The site on ImpM, a type VI secretion system protein from Variovorax, posed a problem of mixed chemistry. Its strands and loops set greasy side chains among glycines, amides and acids, and a binder had to compensate for any water it stripped from the polar groups.

The target sequence was: MHEQTSSLFSGAAPGWLGRLPGMGDFSHRRLPQSFREAWGRWLRAGMARMQQSHPHWPDHYLEAPRWCFVLGNDVVDAQGWVGVIVPSVDEMGRHFPFTLATELGSAESELRGDALARLRHWWVLASRAAREGTREHLDAVRFEVLLHQLFAAGGTEADDSGATLALPVVGQSLWLTDPTAEHGLGMAGQELPQDDQFDALFGCAAGAEAPGPKER

The starting minibinder was: MEEIEEVESEEELLELLKELAGEGVFLPPPRTVRHFIYWYTKSPYWIYIRRLKSGKIRVRAKRKR

The predicted pose of the binder on its target:
Amino acid sequence: MHEQTSSLFSGAAPGWLGRLPGMGDFSHRRLPQSFREAWGRWLRAGMARMQQSHPHWPDHYLEAPRWCFVLGNDVVDAQGWVGVIVPSVDEMGRHFPFTLATELGSAESELRGDALARLRHWWVLASRAAREGTREHLDAVRFEVLLHQLFAAGGTEADDSGATLALPVVGQSLWLTDPTAEHGLGMAGQELPQDDQFDALFGCAAGAEAPGPKER
Amino acid sequence: MEEIEEVESEEELLELLKELAGEGVFLPPPRTVRHFIYWYTKSPYWIYIRRLKSGKIRVRAKRKR
């Protein structure tokens, strides 16, 4: 059988953009200008509005979860995208989220089997990279070494539970806090999250909208 | 205003989501995610979906401000 999933992701090491505690300023790698401009504009505008609307925003922002995402075509540019985003800050204390992303190749409207396993694995590796980059205060050079080490291994998880994941179509996005898509929170909709939806990504949701302790 | 409904199948869930968000391209929530905050530009609602251990699906719709 053909390895249809080999075209799902381009390249070995993902691109990235943002601030890390070990970096002296905003940095980016391997992301086209189309992505950087749209993504940067979205994050700058969203961060500014969230900070104005939520006086206690730092307490929520730094504790917000990592989100895994899939972008359909025409959300940030003509391509689809897969990535992770985390709350972050640089060594000067300037807050800005850190993103790893790679282009999404041709894909079905629903992933399963090996394709889904490869997506989950990619999310696990990208999440690990982001976590280590923040916790270990890596600068860009050391972060690049980490990325190439993680993504050169090439292994995949063997577990196939029969799960499926519907992918966003043109103009839509999907966001998950759990790379397995088995637990946690999820969000989906048109374009990128705006206003209150943006705040929900970074822990500043309107109080009544957050999942409550009644989950048990 | 917040409305709460429970449905028993994916088909019933899709019908309820169409009522709340309208027809068209609609991305269903993943079956394995127990909580889902859902937005859609044409919907006046925040839609929260929780899959209960009983097998039922609880849908809460809260009007956007």

All structures and binding effects described here were computed, not measured. Each design was made from, and compared with, the best so far, called the reference. The first reference was the starting binder, which had no reliably modelled pose.

The first design combined Ile37Lys and Tyr48Gln, in the binder's second and third strands, where no contacts could yet be assigned. With both mutations, the binder was predicted to bind less tightly. Its placement remained uncertain, and neither mutation could be blamed alone.

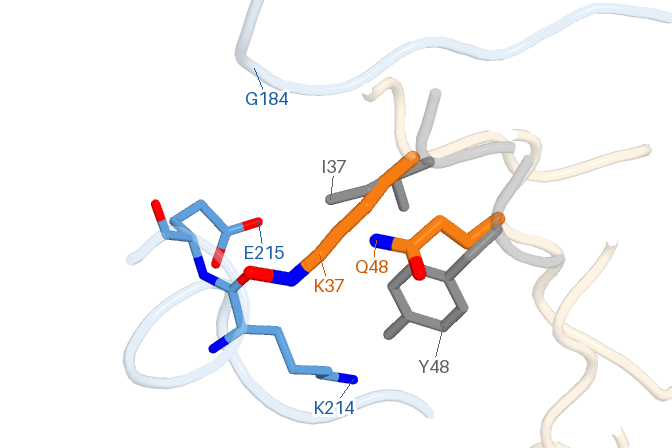
Ile37Lys and Tyr48Gln are shown with the old binder laid onto the new pose, old side chains in gray, new ones in orange, and target Gly184, Lys214 and Glu215 in blue. Here and below, any dashes link polar atoms that lie close in one sampled model; the description keeps to bonds found in a majority of the models.

Phe36Leu changed a second-strand residue whose partners were likewise unknown. It likely made the binder neither tighter nor looser than the reference in the prediction. With neither version docking convincingly, the tie said little about this position.

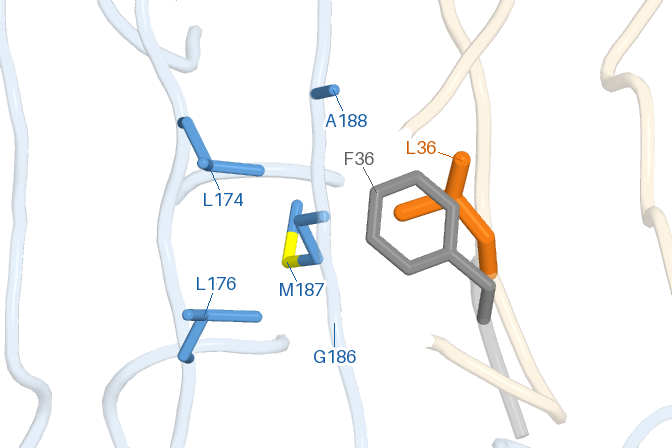
Phe36Leu is shown near target Leu174, Leu176 and Met187.

Val25Asn and Thr32Asn altered two binder loop residues, also without assignable contacts. Engineered into the reference, they tightened predicted binding and were carried forward. A defined pose appeared, with Asn25 grazing target Gln172 and Asn32 hydrogen bonding to the backbone of target Ala181. These amides may have helped seat the loop, but their contributions were not separated.

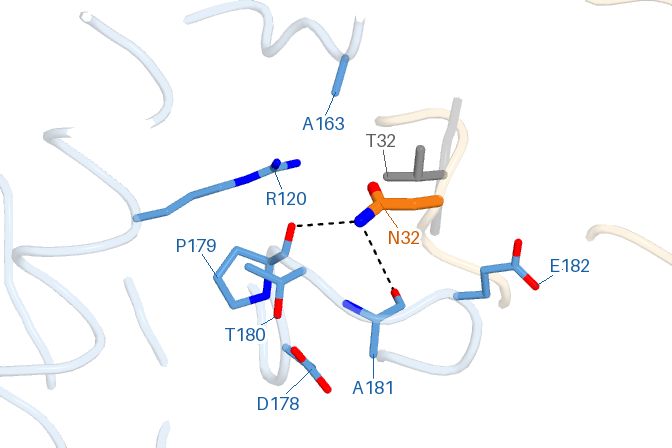
Thr32Asn is shown near target Thr180, Ala181 and Glu182.

Trp39Gln replaced a second-strand indole that lay against target Trp175, Met187, Ala188, Gly189, Pro193 and Gln197 and hydrogen bonded to the Gln190 backbone. With this mutation, the modelled binder appeared to bind less tightly. Glutamine kept the backbone pairing with target Ala188 but packed only against Met187 and Gln197, probably covering too little surface. A new contact between binder Pro30 and target Leu176 did not compensate.

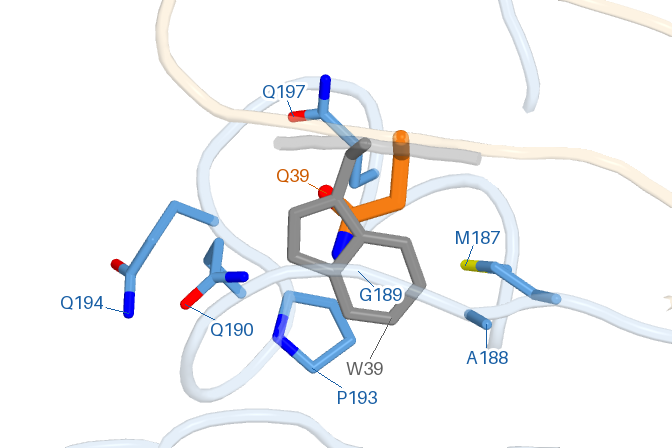
Trp39Gln is shown with target Met187, Pro193 and Gln197.

Thr41Lys changed a loop residue that just brushed target Gln190. It left the binder's expected affinity about level with the reference and was not kept. Lysine rested on target Gln190 and formed a salt bridge with Glu191, while binder Pro28 met target Ala166. The charge pair perhaps repaid little more than its cost in lost hydration.

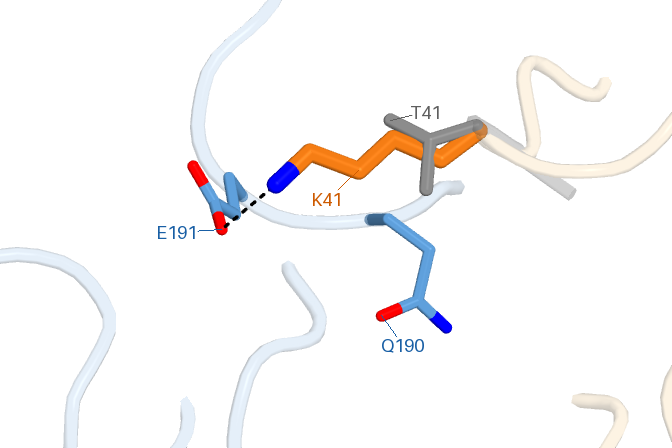
Thr41Lys is shown beside target Gln190 and Glu191.

Phe36Asn removed a ring that now sat against target Leu174, Gly186, Met187 and Ala188. Introduced into the reference, it greatly loosened predicted binding. No dependable pose remained, suggesting that a small polar amide could not replace the ring on this nonpolar patch.

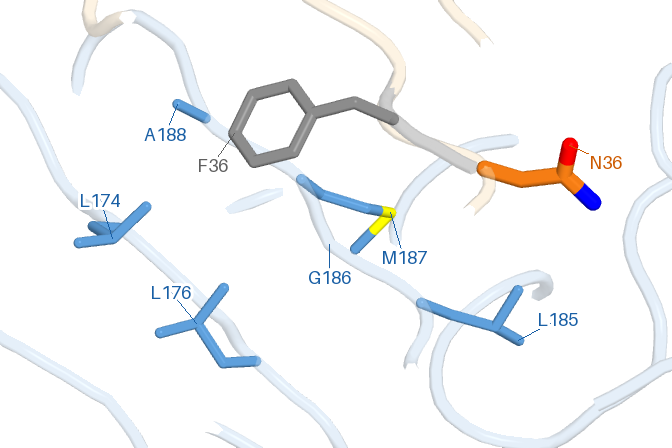
Phe36Asn is laid onto the earlier pose, near target Leu174, Gly186, Met187 and Ala188.

Lys62Ser shortened a fourth-strand residue that had no lasting contact with the target. With it, the binder was predicted to bind far less tightly. The pose became uncertain, which the contacts did not explain, although an effect on the binder's own fold was possible.

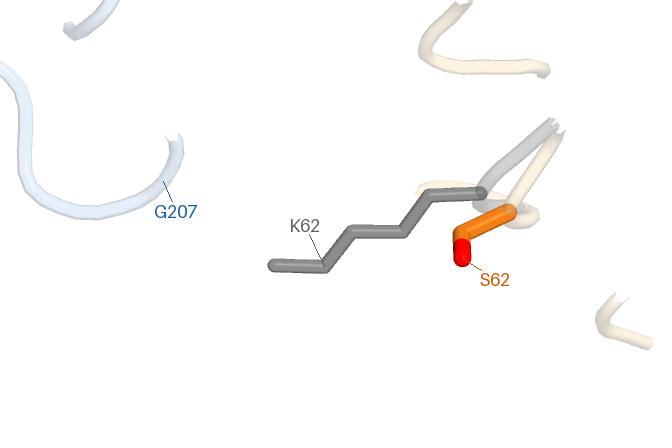
Lys62Ser is laid onto the earlier pose, with target Gly207 drawn.

Val33Trp enlarged a loop residue that leaned on target Leu185. It likely made the binder looser than the reference, as modelled. Tryptophan found no steady partner, perhaps being too bulky for valine's place. Elsewhere, binder Pro28 and Ile37 reached target Ala166 and Leu185, respectively, and binder Arg31 hydrogen bonded to the backbone of target Gly162, without offsetting the loss.

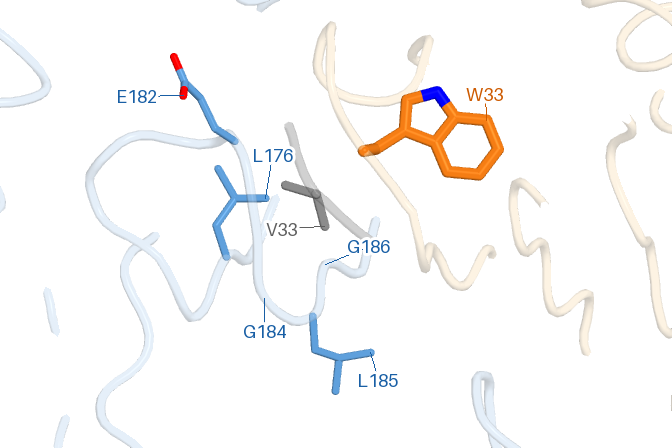
Val33Trp is shown near target Leu176, Glu182 and Leu185.

Trp46Ile changed a third-strand residue that rested against target Gln197. Built into the reference, it tightened computed binding and was kept. Isoleucine still touched that glutamine, and binder Pro28 gained packing against target Ala166. That contact had also appeared in designs that did not improve, so the cause remained unclear.

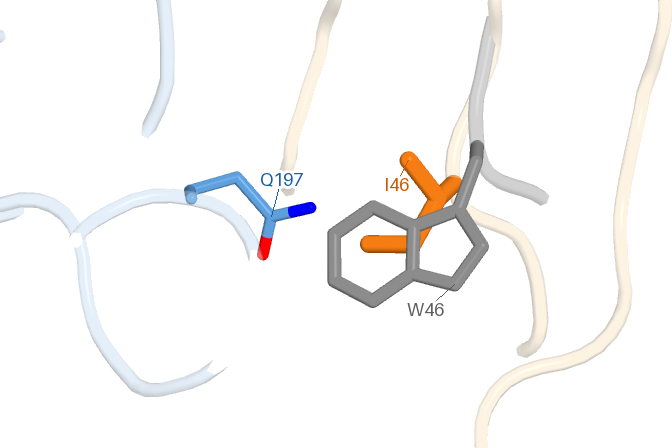
Trp46Ile is shown beside target Gln197.

Ile37Asn altered a second-strand residue that paired its backbone with target Gly186 and Ala188 and laid its side chain on Met187. With this mutation, the binder was expected to bind less tightly. The backbone bonds survived but the methionine contact vanished, suggesting that strand pairing benefited from nonpolar packing alongside it.

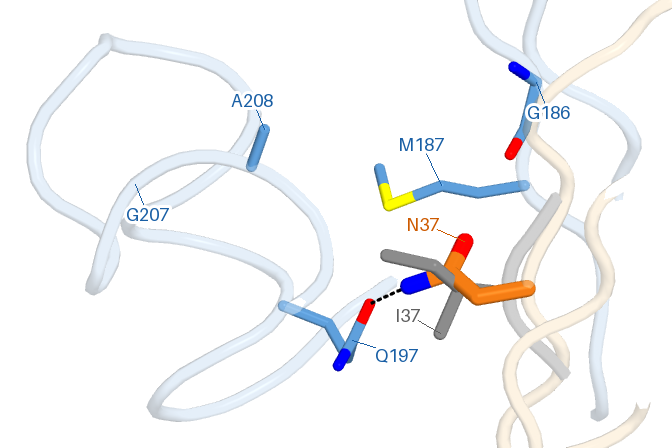
Ile37Asn is shown with target Gly186, Met187 and Gln197.

Tyr38Gly deleted a second-strand side chain that contacted target Ala188. It gave a predicted tighter binder, which became the reference. Glycine scarcely reached that alanine, but binder Leu27 now packed against it, while binder Trp39 lost contact with target Trp175 and Leu192. Removing the ring plausibly made room for the leucine, outweighing glycine's usual cost in a strand.

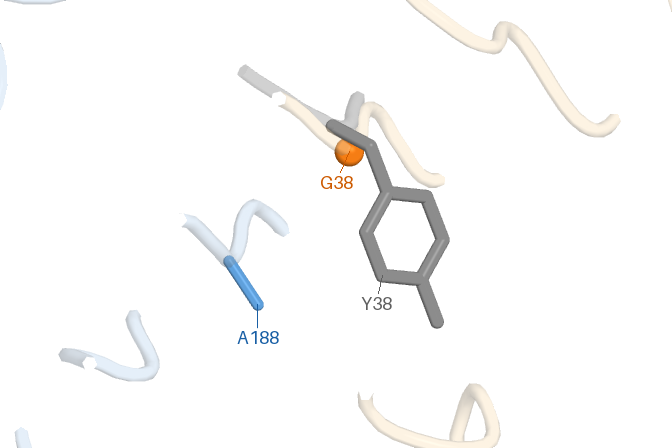
Tyr38Gly is shown beside target Ala188.

Phe36Val replaced the ring lying on target Leu174, Gly186, Met187 and Ala188 with a short, branched side chain. Engineered into the reference, it sharply loosened modelled binding. The binder could no longer be placed with confidence. Valine, though nonpolar and suited to strands, probably lacked the reach to cover the patch.

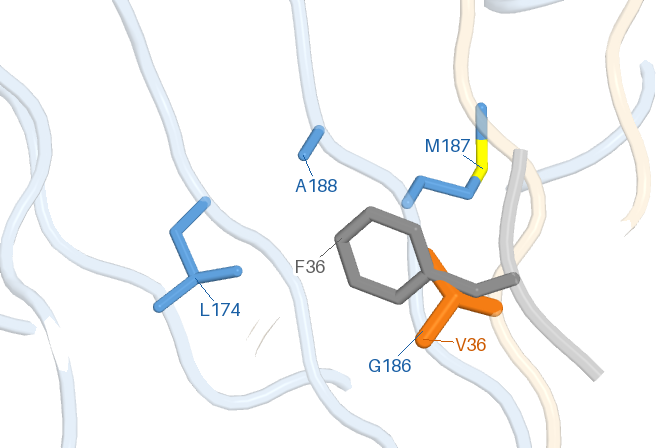
Phe36Val is shown with target Leu174, Gly186, Met187 and Ala188.

Leu27His changed a loop residue nestled among target Ala166, Leu167, Pro168, Leu174 and Ala188. With histidine there, the binder was predicted to bind much less tightly. It gained a hydrogen bond to the backbone of target Ala166 and kept its packing except with Leu167, while binder Pro30 lost target Leu165. The new bond apparently could not pay for burying a polar ring in greasy surroundings.

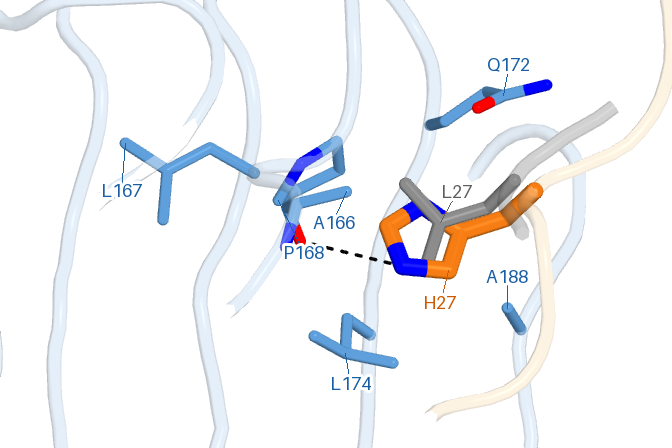
Leu27His is shown among target Ala166, Leu167, Pro168 and Leu174.

Thr41Leu replaced a loop threonine that by now both packed against and hydrogen bonded to target Gln190. It made the binder tighter than the reference in the prediction and was carried forward. Leucine kept the packing without the bond, and binder Leu27 lost contact with target Pro168. An uncharged, nonpolar side chain may have covered the glutamine at less cost in hydration than threonine or lysine, though the contacts did not establish this.

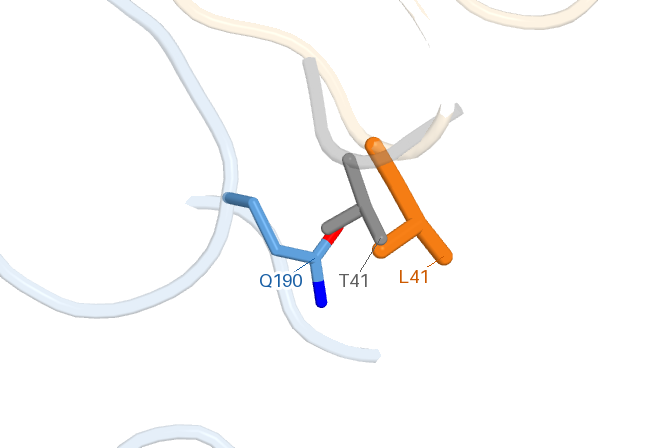
Thr41Leu is shown beside target Gln190.

Gly38Trp placed an indole where the second-strand glycine had only skimmed target Ala188. Added to the reference, it greatly weakened computed binding. Tryptophan made no fuller contact there, and the pose shifted. Binder Trp39 lost its backbone pairing with target Gln190, and binder Tyr40 came off target Gly189. Bulk at this position seemed to hinder close approach, consistent with glycine outranking tyrosine.

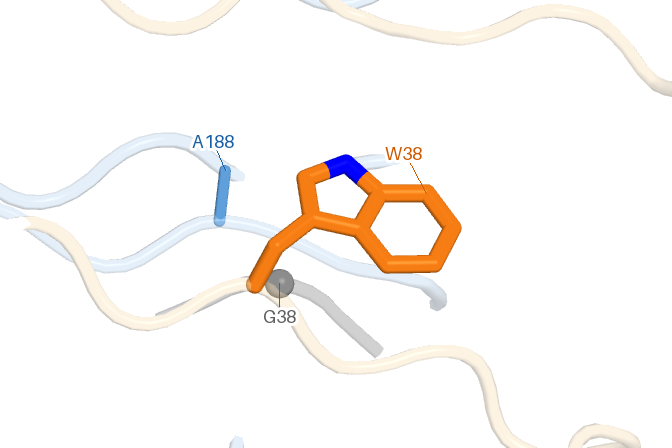
Gly38Trp is shown beside target Ala188.

Phe36Tyr added a hydroxyl to the ring contacting target Leu174, Gly186, Met187 and Ala188. With it, the modelled binder appeared to bind far less tightly. Tyrosine retained only target Gly186 and Met187, probably because the patch could not accommodate the added length and polarity.

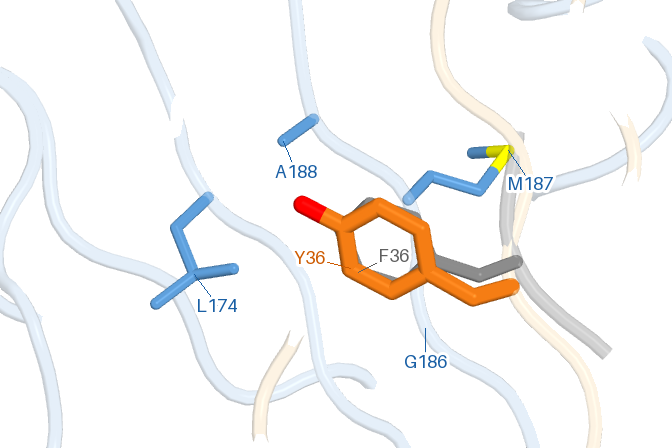
Phe36Tyr is shown with target Leu174, Gly186, Met187 and Ala188.

The best design overall carried Val25Asn, Thr32Asn, Tyr38Gly, Thr41Leu and Trp46Ile, and ranked far above the start in predicted binding.

Its sequence was: MEEIEEVESEEELLELLKELAGEGNFLPPPRNVRHFIGWYLKSPYIIYIRRLKSGKIRVRAKRKR

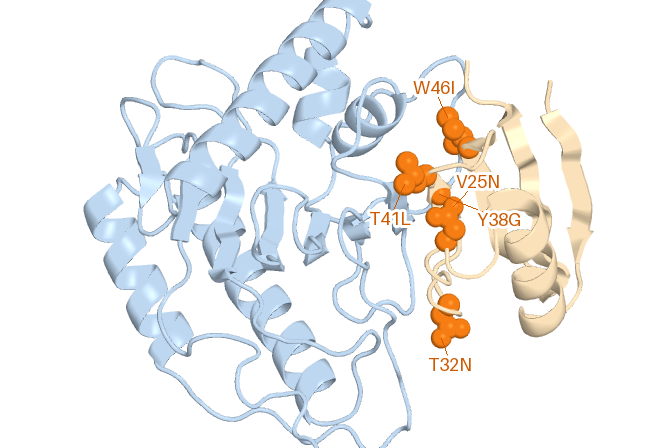
The whole final complex is shown with the target in pale blue, the binder in pale orange and side chains differing from the start as orange spheres.

The predictions favored a binder that paired a strand with the target, joining the backbone of binder Arg34, His35, Ile37 and Trp39 to that of target Gly184, Gly186, Ala188 and Gln190. Nonpolar side chains supported this pairing. Binder Phe36 and Leu27 covered target Leu174 and Ala188, binder Val33 and Ile37 met target Leu185 and Met187, and the broad ring of binder Trp39 reached from target Met187 to Pro193 and Gln197. Elsewhere in the binder, the models preferred glycine at 38, leucine at 41 and isoleucine at 46, with the asparagines at 25 and 32 supported only as a pair.

The predictions disfavored polar replacements at binder positions 27, 37 and 39, bulky rings at 33 and 38, and valine, asparagine or even tyrosine at 36. They also argued for keeping binder Lys62, despite its lack of steady target contact. An added hydrogen bond or salt bridge did not by itself ensure better predicted binding, which tended to follow a close nonpolar fit around the paired strand.